Mutating a nanobody against a Eubacterium PqqD family protein

The target is a PqqD family protein from Eubacterium: MKIKQGFILRNVAGNNVVVPVGEATIDFNGMMSLNETGAFLFEKMIEGTTKEQLIEQLMSQYEIDADTAKNDVEEFIEKVKKENLFE

The starting nanobody, numbered sequentially rather than by an antibody scheme: EVQLVESGGGLVQPGGSLRLSCAASGFTSDDYLGSWVRQAPGKGLEWVAVIHEDSGEADYVDSVKGRFTISRDNAKKSLYLQMNSLRAEDTAVYYCARMPLSGVMFQSWSDVRGQGTLVTVSS

Backbone model:
Amino acid sequence: MKIKQGFILRNVAGNNVVVPVGEATIDFNGMMSLNETGAFLFEKMIEGTTKEQLIEQLMSQYEIDADTAKNDVEEFIEKVKKENLFE
Amino acid sequence: EVQLVESGGGLVQPGGSLRLSCAASGFTSDDYLGSWVRQAPGKGLEWVAVIHEDSGEADYVDSVKGRFTISRDNAKKSLYLQMNSLRAEDTAVYYCARMPLSGVMFQSWSDVRGQGTLVTVSS
Repeated sequence: MKIKQGFILRNVAGNNVVVPVGEATIDFNGMMSLNETGAFLFEKMIEGTTKEQLIEQLMSQYEIDADTAKNDVEEFIEKVKKENLFE
Repeated sequence: EVQLVESGGGLVQPGGSLRLSCAASGFTSDDYLGSWVRQAPGKGLEWVAVIHEDSGEADYVDSVKGRFTISRDNAKKSLYLQMNSLRAEDTAVYYCARMPLSGVMFQSWSDVRGQGTLVTVSS
């Protein structure tokens, strides 16, 4: 899983937002706000990652169990997929 | 539902200045990011600037840093964009938008923007 080129993550007064730049502006007409967990996962997706790596990284970062981490990762992947942000 | 009305556009020479205004109504007491976006002829909507309306902290696309300043007046429910050192590539229709801060959420600019105001930078 890798985020399309032309999406950047900005933090404005502690608020995480994804904005399109360059060619991404043609197909993406908006902003996406993210909570802290979402911003953590999104940064990994910018570099390219797997669902399994995201689950492990979320568990390590937040000391949560595997079922909770899996559910949270799957929910977030579906939100990102809904907006057509994956390559 | 939210309503936004942009004004202050016009024809200006390169190096000139304009100040855009955005009047907002229909918004709740939520915390918002205010933004300016622009659309040059034949191109998509480009994010220009964003401001956290409660704190006043702002950020900008690299191409306008040092030339543009976003601001707000919460009492008047207004956003502003001061544009200095204008260049031909700044020619576009400028729109304002306001996005409520709530969890993980996509906000389309076409849902929360006005009709726009045209800025033409030409010698």

All structures and binding effects described here are computed predictions, not measurements.

Would swapping the starting nanobody for its F106->P mutant improve binding? Prediction: No, it is a setback. In the binder's CDR3 loop, F106 rests against target F28, G30 and E83. Proline reaches only target M32, and neighboring binder M105 loses a backbone hydrogen bond to target S33. The missing aromatic ring and stiffer backbone may both contribute. The starting sequence remains the working design, the base for further mutations.

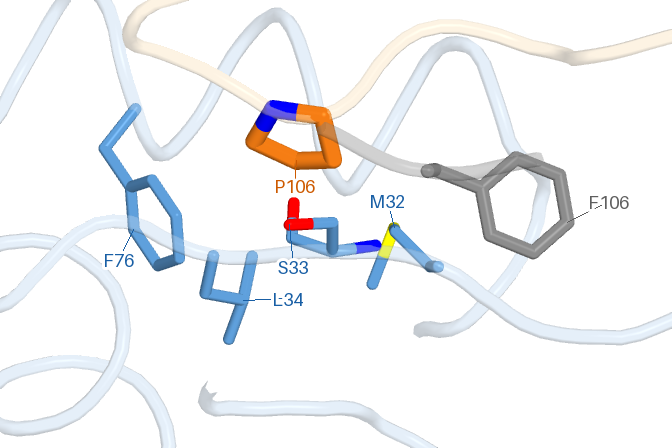
F106->P near target M32, S33, L34 and F76, with the old binder overlaid on the new pose, the old side chain gray, the new orange and target residues blue. In every panel, a dashed line is a polar contact in that particular model; the description keeps to bonds found in a majority of the models.

Is S55->I likely to strengthen binding? Prediction: No, it is probably neutral. Serine at this CDR2 position grazes target A13. Isoleucine makes fuller contact, apparently too little to matter, so serine stays.

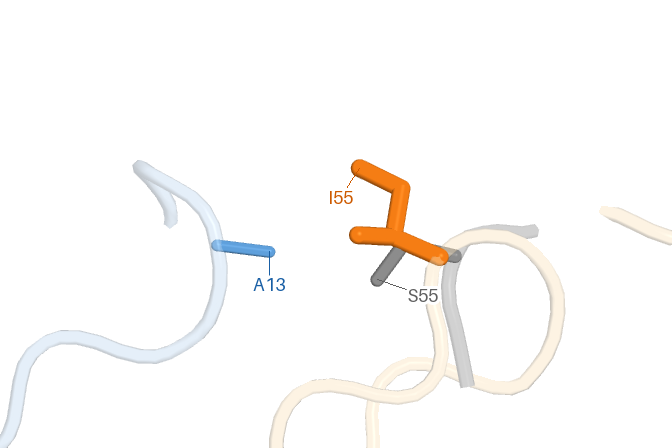
S55->I beside target A13.

Is binding worse or better with S35->D and S55->R together? Prediction: Worse. Arginine hydrogen-bonds to the backbone of target A13, while CDR1 position 35, previously without a steady partner, now meets target M31. The pose shifts, and binder V104 loses target L34 and F76. A charge beside nonpolar methionine could be costly, but the two effects cannot be separated.

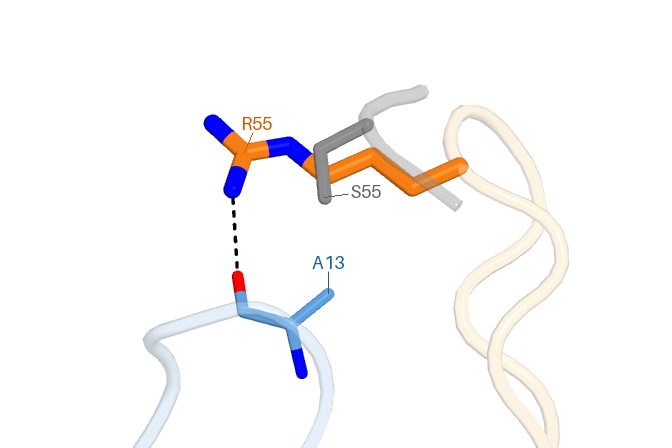
S55->R beside target A13.

Does combining H52->Y and L101->I sacrifice binding strength? Prediction: Yes, it does. In CDR2, the larger tyrosine trades histidine's contact with target A13 for V12 and N15. In CDR3, isoleucine gives up leucine's contact with target N15. Either change could be responsible, and the pair is dropped.

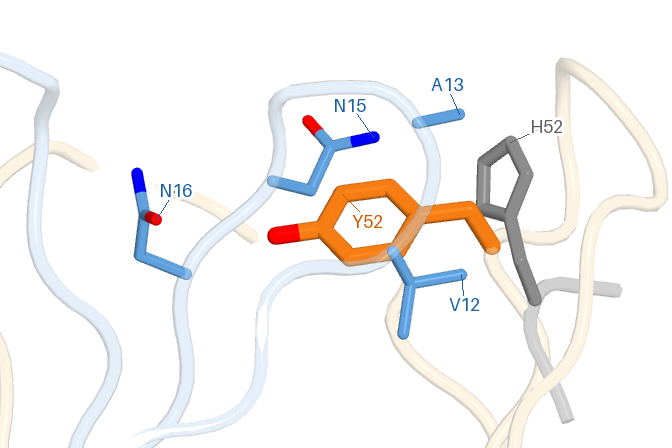
H52->Y among target V12, A13, N15 and N16.

What would you expect V104->I to do to binding, if anything? Prediction: Probably nothing. Both side chains nestle against target L34, N35, F76 and K79. This CDR3 position seems to accept an extra carbon without profiting from it, and valine stays.

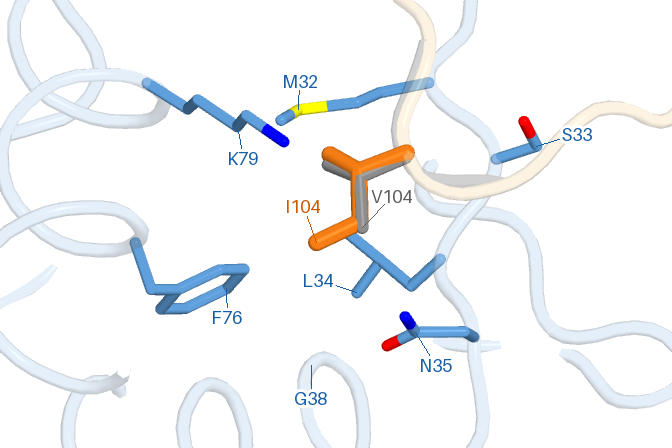
V104->I near target L34, N35, F76 and K79.

What is F106->W likely to do to binding? Prediction: Likely enhance it. Tryptophan keeps phenylalanine's contacts with target F28, G30 and E83 and adds M31 and M32. Its broader ring system plausibly covers more of this largely nonpolar patch. W106 joins the working design.

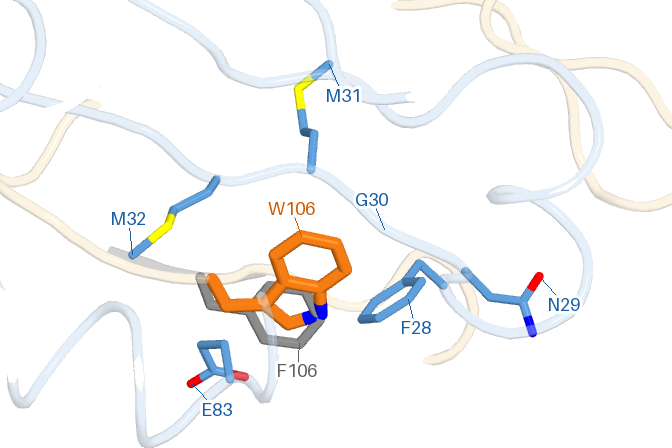
F106->W against target F28, G30, M31, M32 and E83.

Would a mutant with W106->F and W109->Y improve on the working design? Prediction: No, it is a step back. Position 106 retains only target M32 and E83. Farther along CDR3, W109 lies against target N29, G30 and M31 and bonds to N29 backbone to backbone, whereas tyrosine only brushes them. Shrinking both rings probably loosens the fit, though their shares of the loss are unknown.

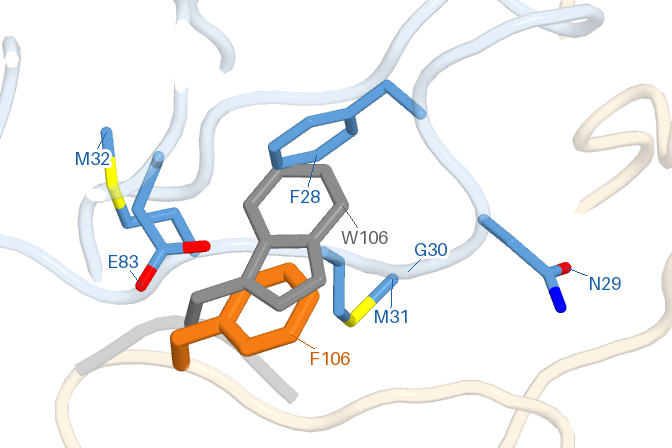
W106->F near target F28, G30, M31, M32 and E83.

Is Q107->Y likely to tighten binding? Prediction: No, it probably makes no difference. Either residue forms a backbone hydrogen bond with the backbone of target M31. That bond uses no side-chain atoms, which may explain the tolerance. Glutamine stays.

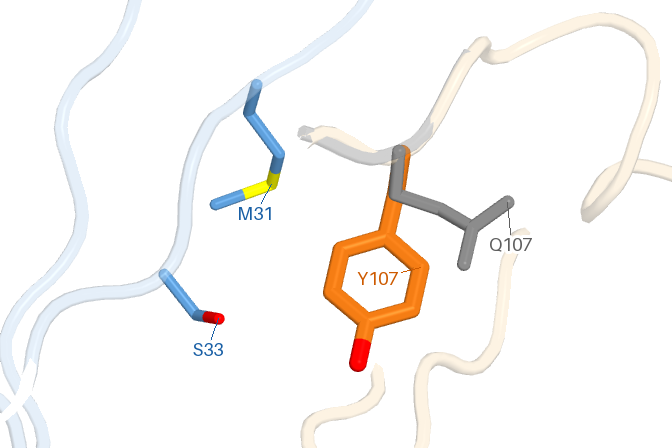
Q107->Y beside target M31 and S33.

Does binding get worse or better with G103->D? Prediction: Neither, it is about the same. The glycine backbone bonds to target S33, while the aspartate backbone bonds to target N35. This looks like an even exchange, and the working design keeps glycine.

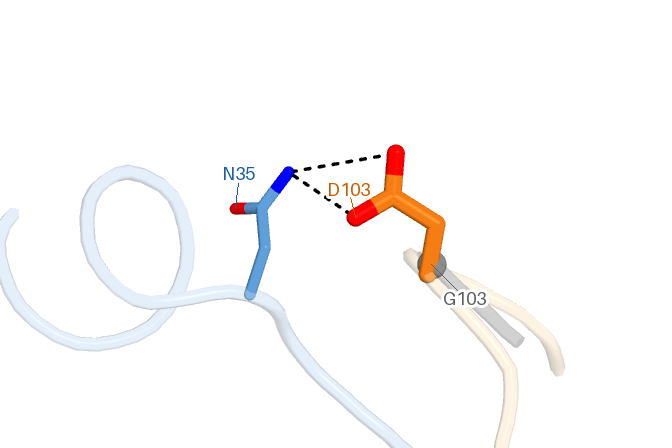
G103->D beside target N35.

Do G56->S and L101->I together cost binding strength? Prediction: No, strength improves. In CDR2, serine lightly touches target A13, where glycine had no steady contact. Isoleucine this time preserves leucine's contact with target N15. Elsewhere, binder M99 gains target V17 and binder V104 gains target N35, while binder M105 loses a hydrogen bond to target S33. The loops may settle more favorably, but neither mutation is tested alone. Both enter the working design.

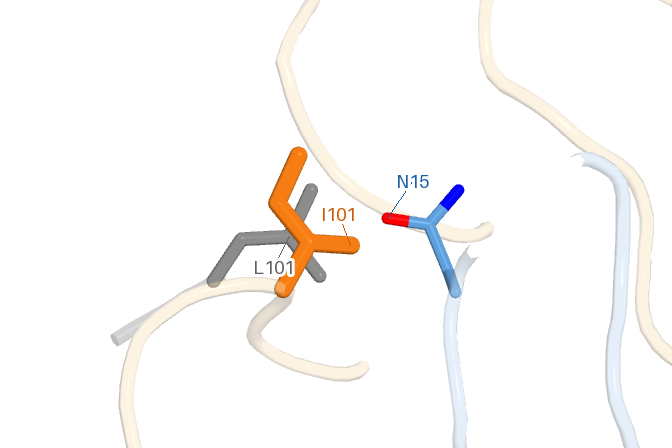
L101->I beside target N15.

What effect, if any, should we expect from V104->M? Prediction: Probably much weaker binding. Methionine meets the same target residues as valine, L34, N35, F76 and K79, but binder G103 loses its backbone bond to target N35. Valine and isoleucine both branch next to the backbone, so they may support a loop shape that long, flexible methionine does not.

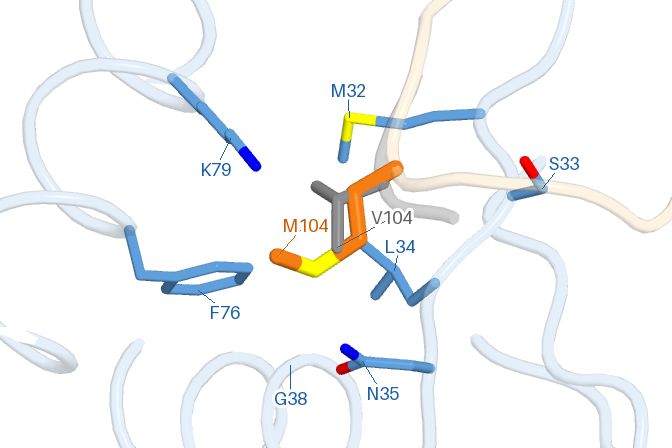
V104->M near target L34, N35, F76 and K79.

How is W106->Q likely to affect binding? Prediction: It likely diminishes it greatly. Tryptophan spans target F28, G30, M31, M32 and E83, a surface that smaller, polar glutamine would presumably cover poorly. This mutant cannot be placed reliably on the target, so its contacts are unknown.

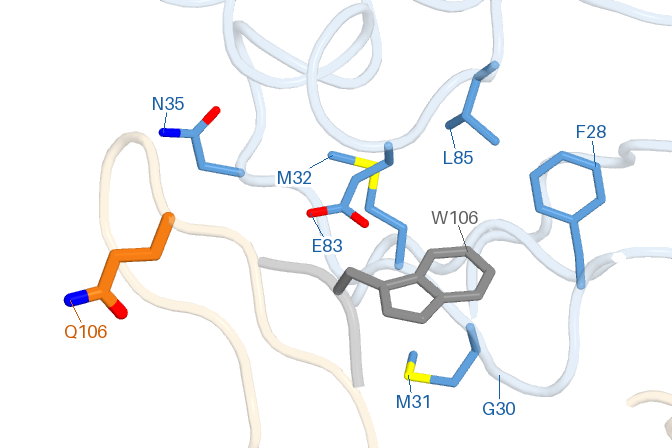
W106->Q overlaid on the earlier design's pose, near target F28, M31, M32 and E83.

Would trading the working design for its W106->R mutant improve binding? Prediction: No, it is a large setback. Arginine forms a salt bridge with target E83 and still touches F28, but loses target G30, M31 and M32. Binder I101, G103 and V104 also lose contacts. An ion pair apparently cannot replace a broad aromatic face here.

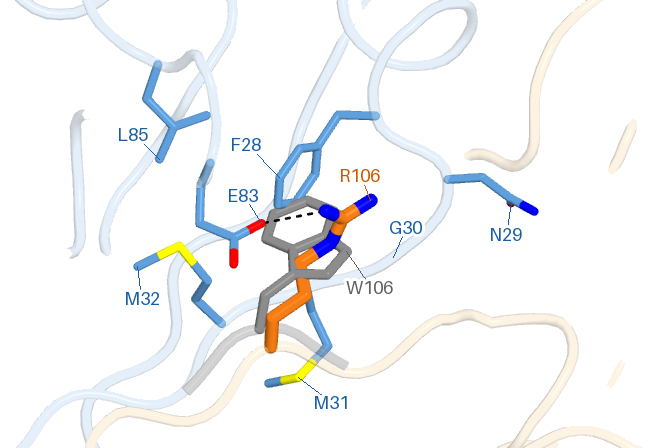
W106->R near target F28, G30, M31, M32 and E83.

Is D59->S likely to make binding stronger? Prediction: No, it is probably neutral. This CDR2 aspartate forms a salt bridge with target R10, and serine substitutes a hydrogen bond. A neutral polar partner seems sufficient, though aspartate stays in the working design.

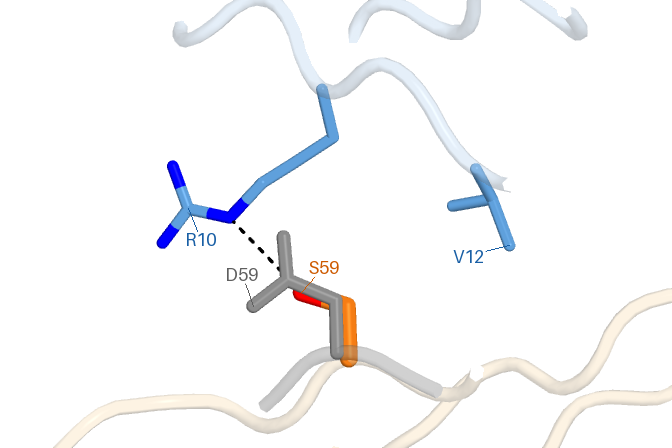
D59->S beside target R10 and V12.

Is binding worse or better with W106->F plus S108->N? Prediction: Worse. Asparagine hydrogen-bonds to target N29, which serine only skims, but phenylalanine gives up target M31 and M32. The loss fits the earlier preference for tryptophan at 106, leaving asparagine's own effect unresolved.

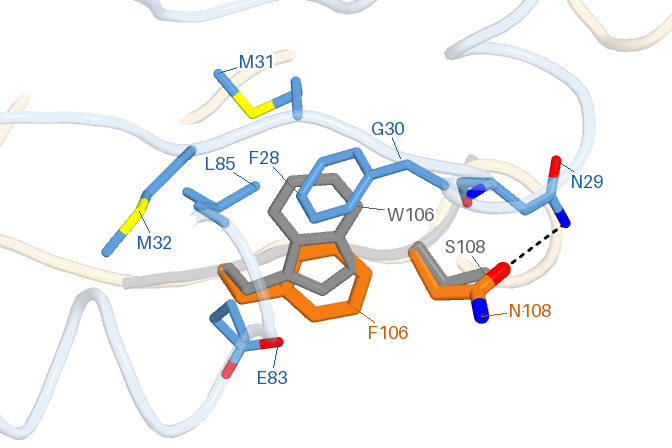
W106->F and S108->N near target F28, N29, M31, M32 and E83.

Does W109->F give up binding strength? Prediction: Yes, strength is lost. Phenylalanine keeps the backbone bond to target N29 and the contacts with N29, G30 and M31, so the local partners do not explain the result. The smaller ring may bury less surface, or changes elsewhere may matter, such as binder M99 losing target V17. Tryptophan stays.

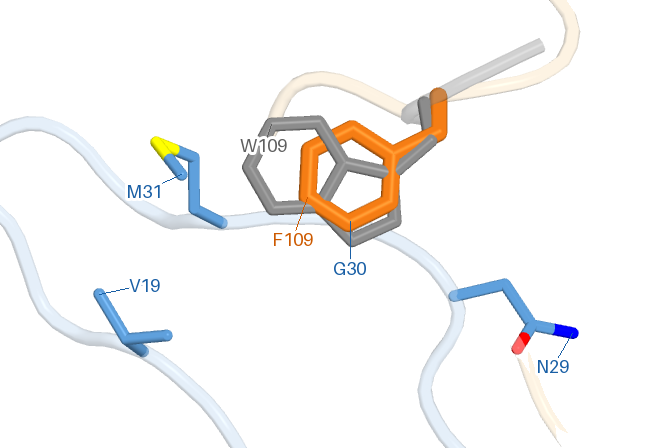
W109->F near target V19, N29, G30 and M31.

What would you expect S102->G to do to binding strength? Prediction: Probably increase it. Both residues bond to target S33 through their backbone, while binder G103 loses a bond to that serine and binder V104 loses contact with target N35. These contacts do not account for the gain, though glycine's flexibility might ease strain in CDR3. The mutation is kept.

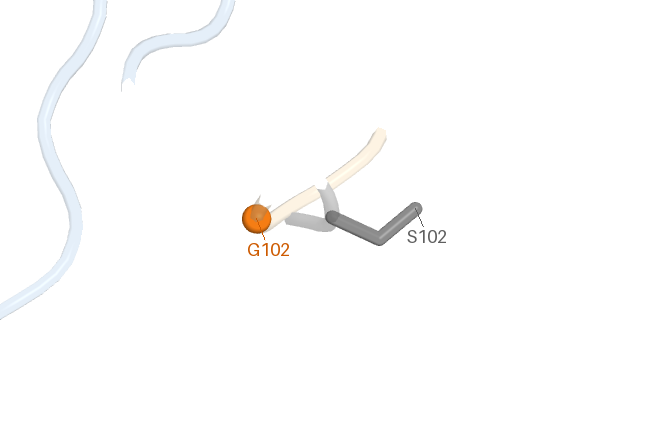
S102->G, with no target residue close enough to be drawn.

The best design overall carries G56->S, L101->I, S102->G and F106->W. Its modelled interface is confident, and it is predicted to bind far better than the start: EVQLVESGGGLVQPGGSLRLSCAASGFTSDDYLGSWVRQAPGKGLEWVAVIHEDSSEADYVDSVKGRFTISRDNAKKSLYLQMNSLRAEDTAVYYCARMPIGGVMWQSWSDVRGQGTLVTVSS

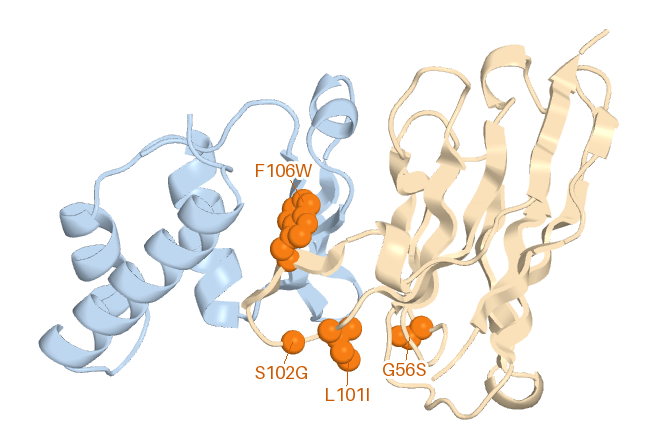
The final complex, with the target pale blue, the binder pale orange and side chains that differ from the start as orange spheres.

The predictions favor a binder whose CDR3 backbone hydrogen-bonds along the target, with binder G103, M105, Q107 and W109 pairing with target N35, S33, M31 and N29, respectively. Three side chains appear to anchor this stretch. Position 106 does best with tryptophan, spread across target F28, G30, M31, M32 and E83. Position 109 also favors tryptophan, and position 104 suits valine or isoleucine against target L34, F76 and K79. Glycine is favored at 102, as is the pairing of S56 with I101.

In CDR2, binder H52 and E57 cover target A13, and either aspartate or serine at 59 serves target R10. The larger side chains tried alone at binder positions 55, 103 and 107 bring no predicted benefit. The predictions argue against proline, glutamine or arginine at 106, methionine at 104, and smaller rings in place of the tryptophans at 106 and 109.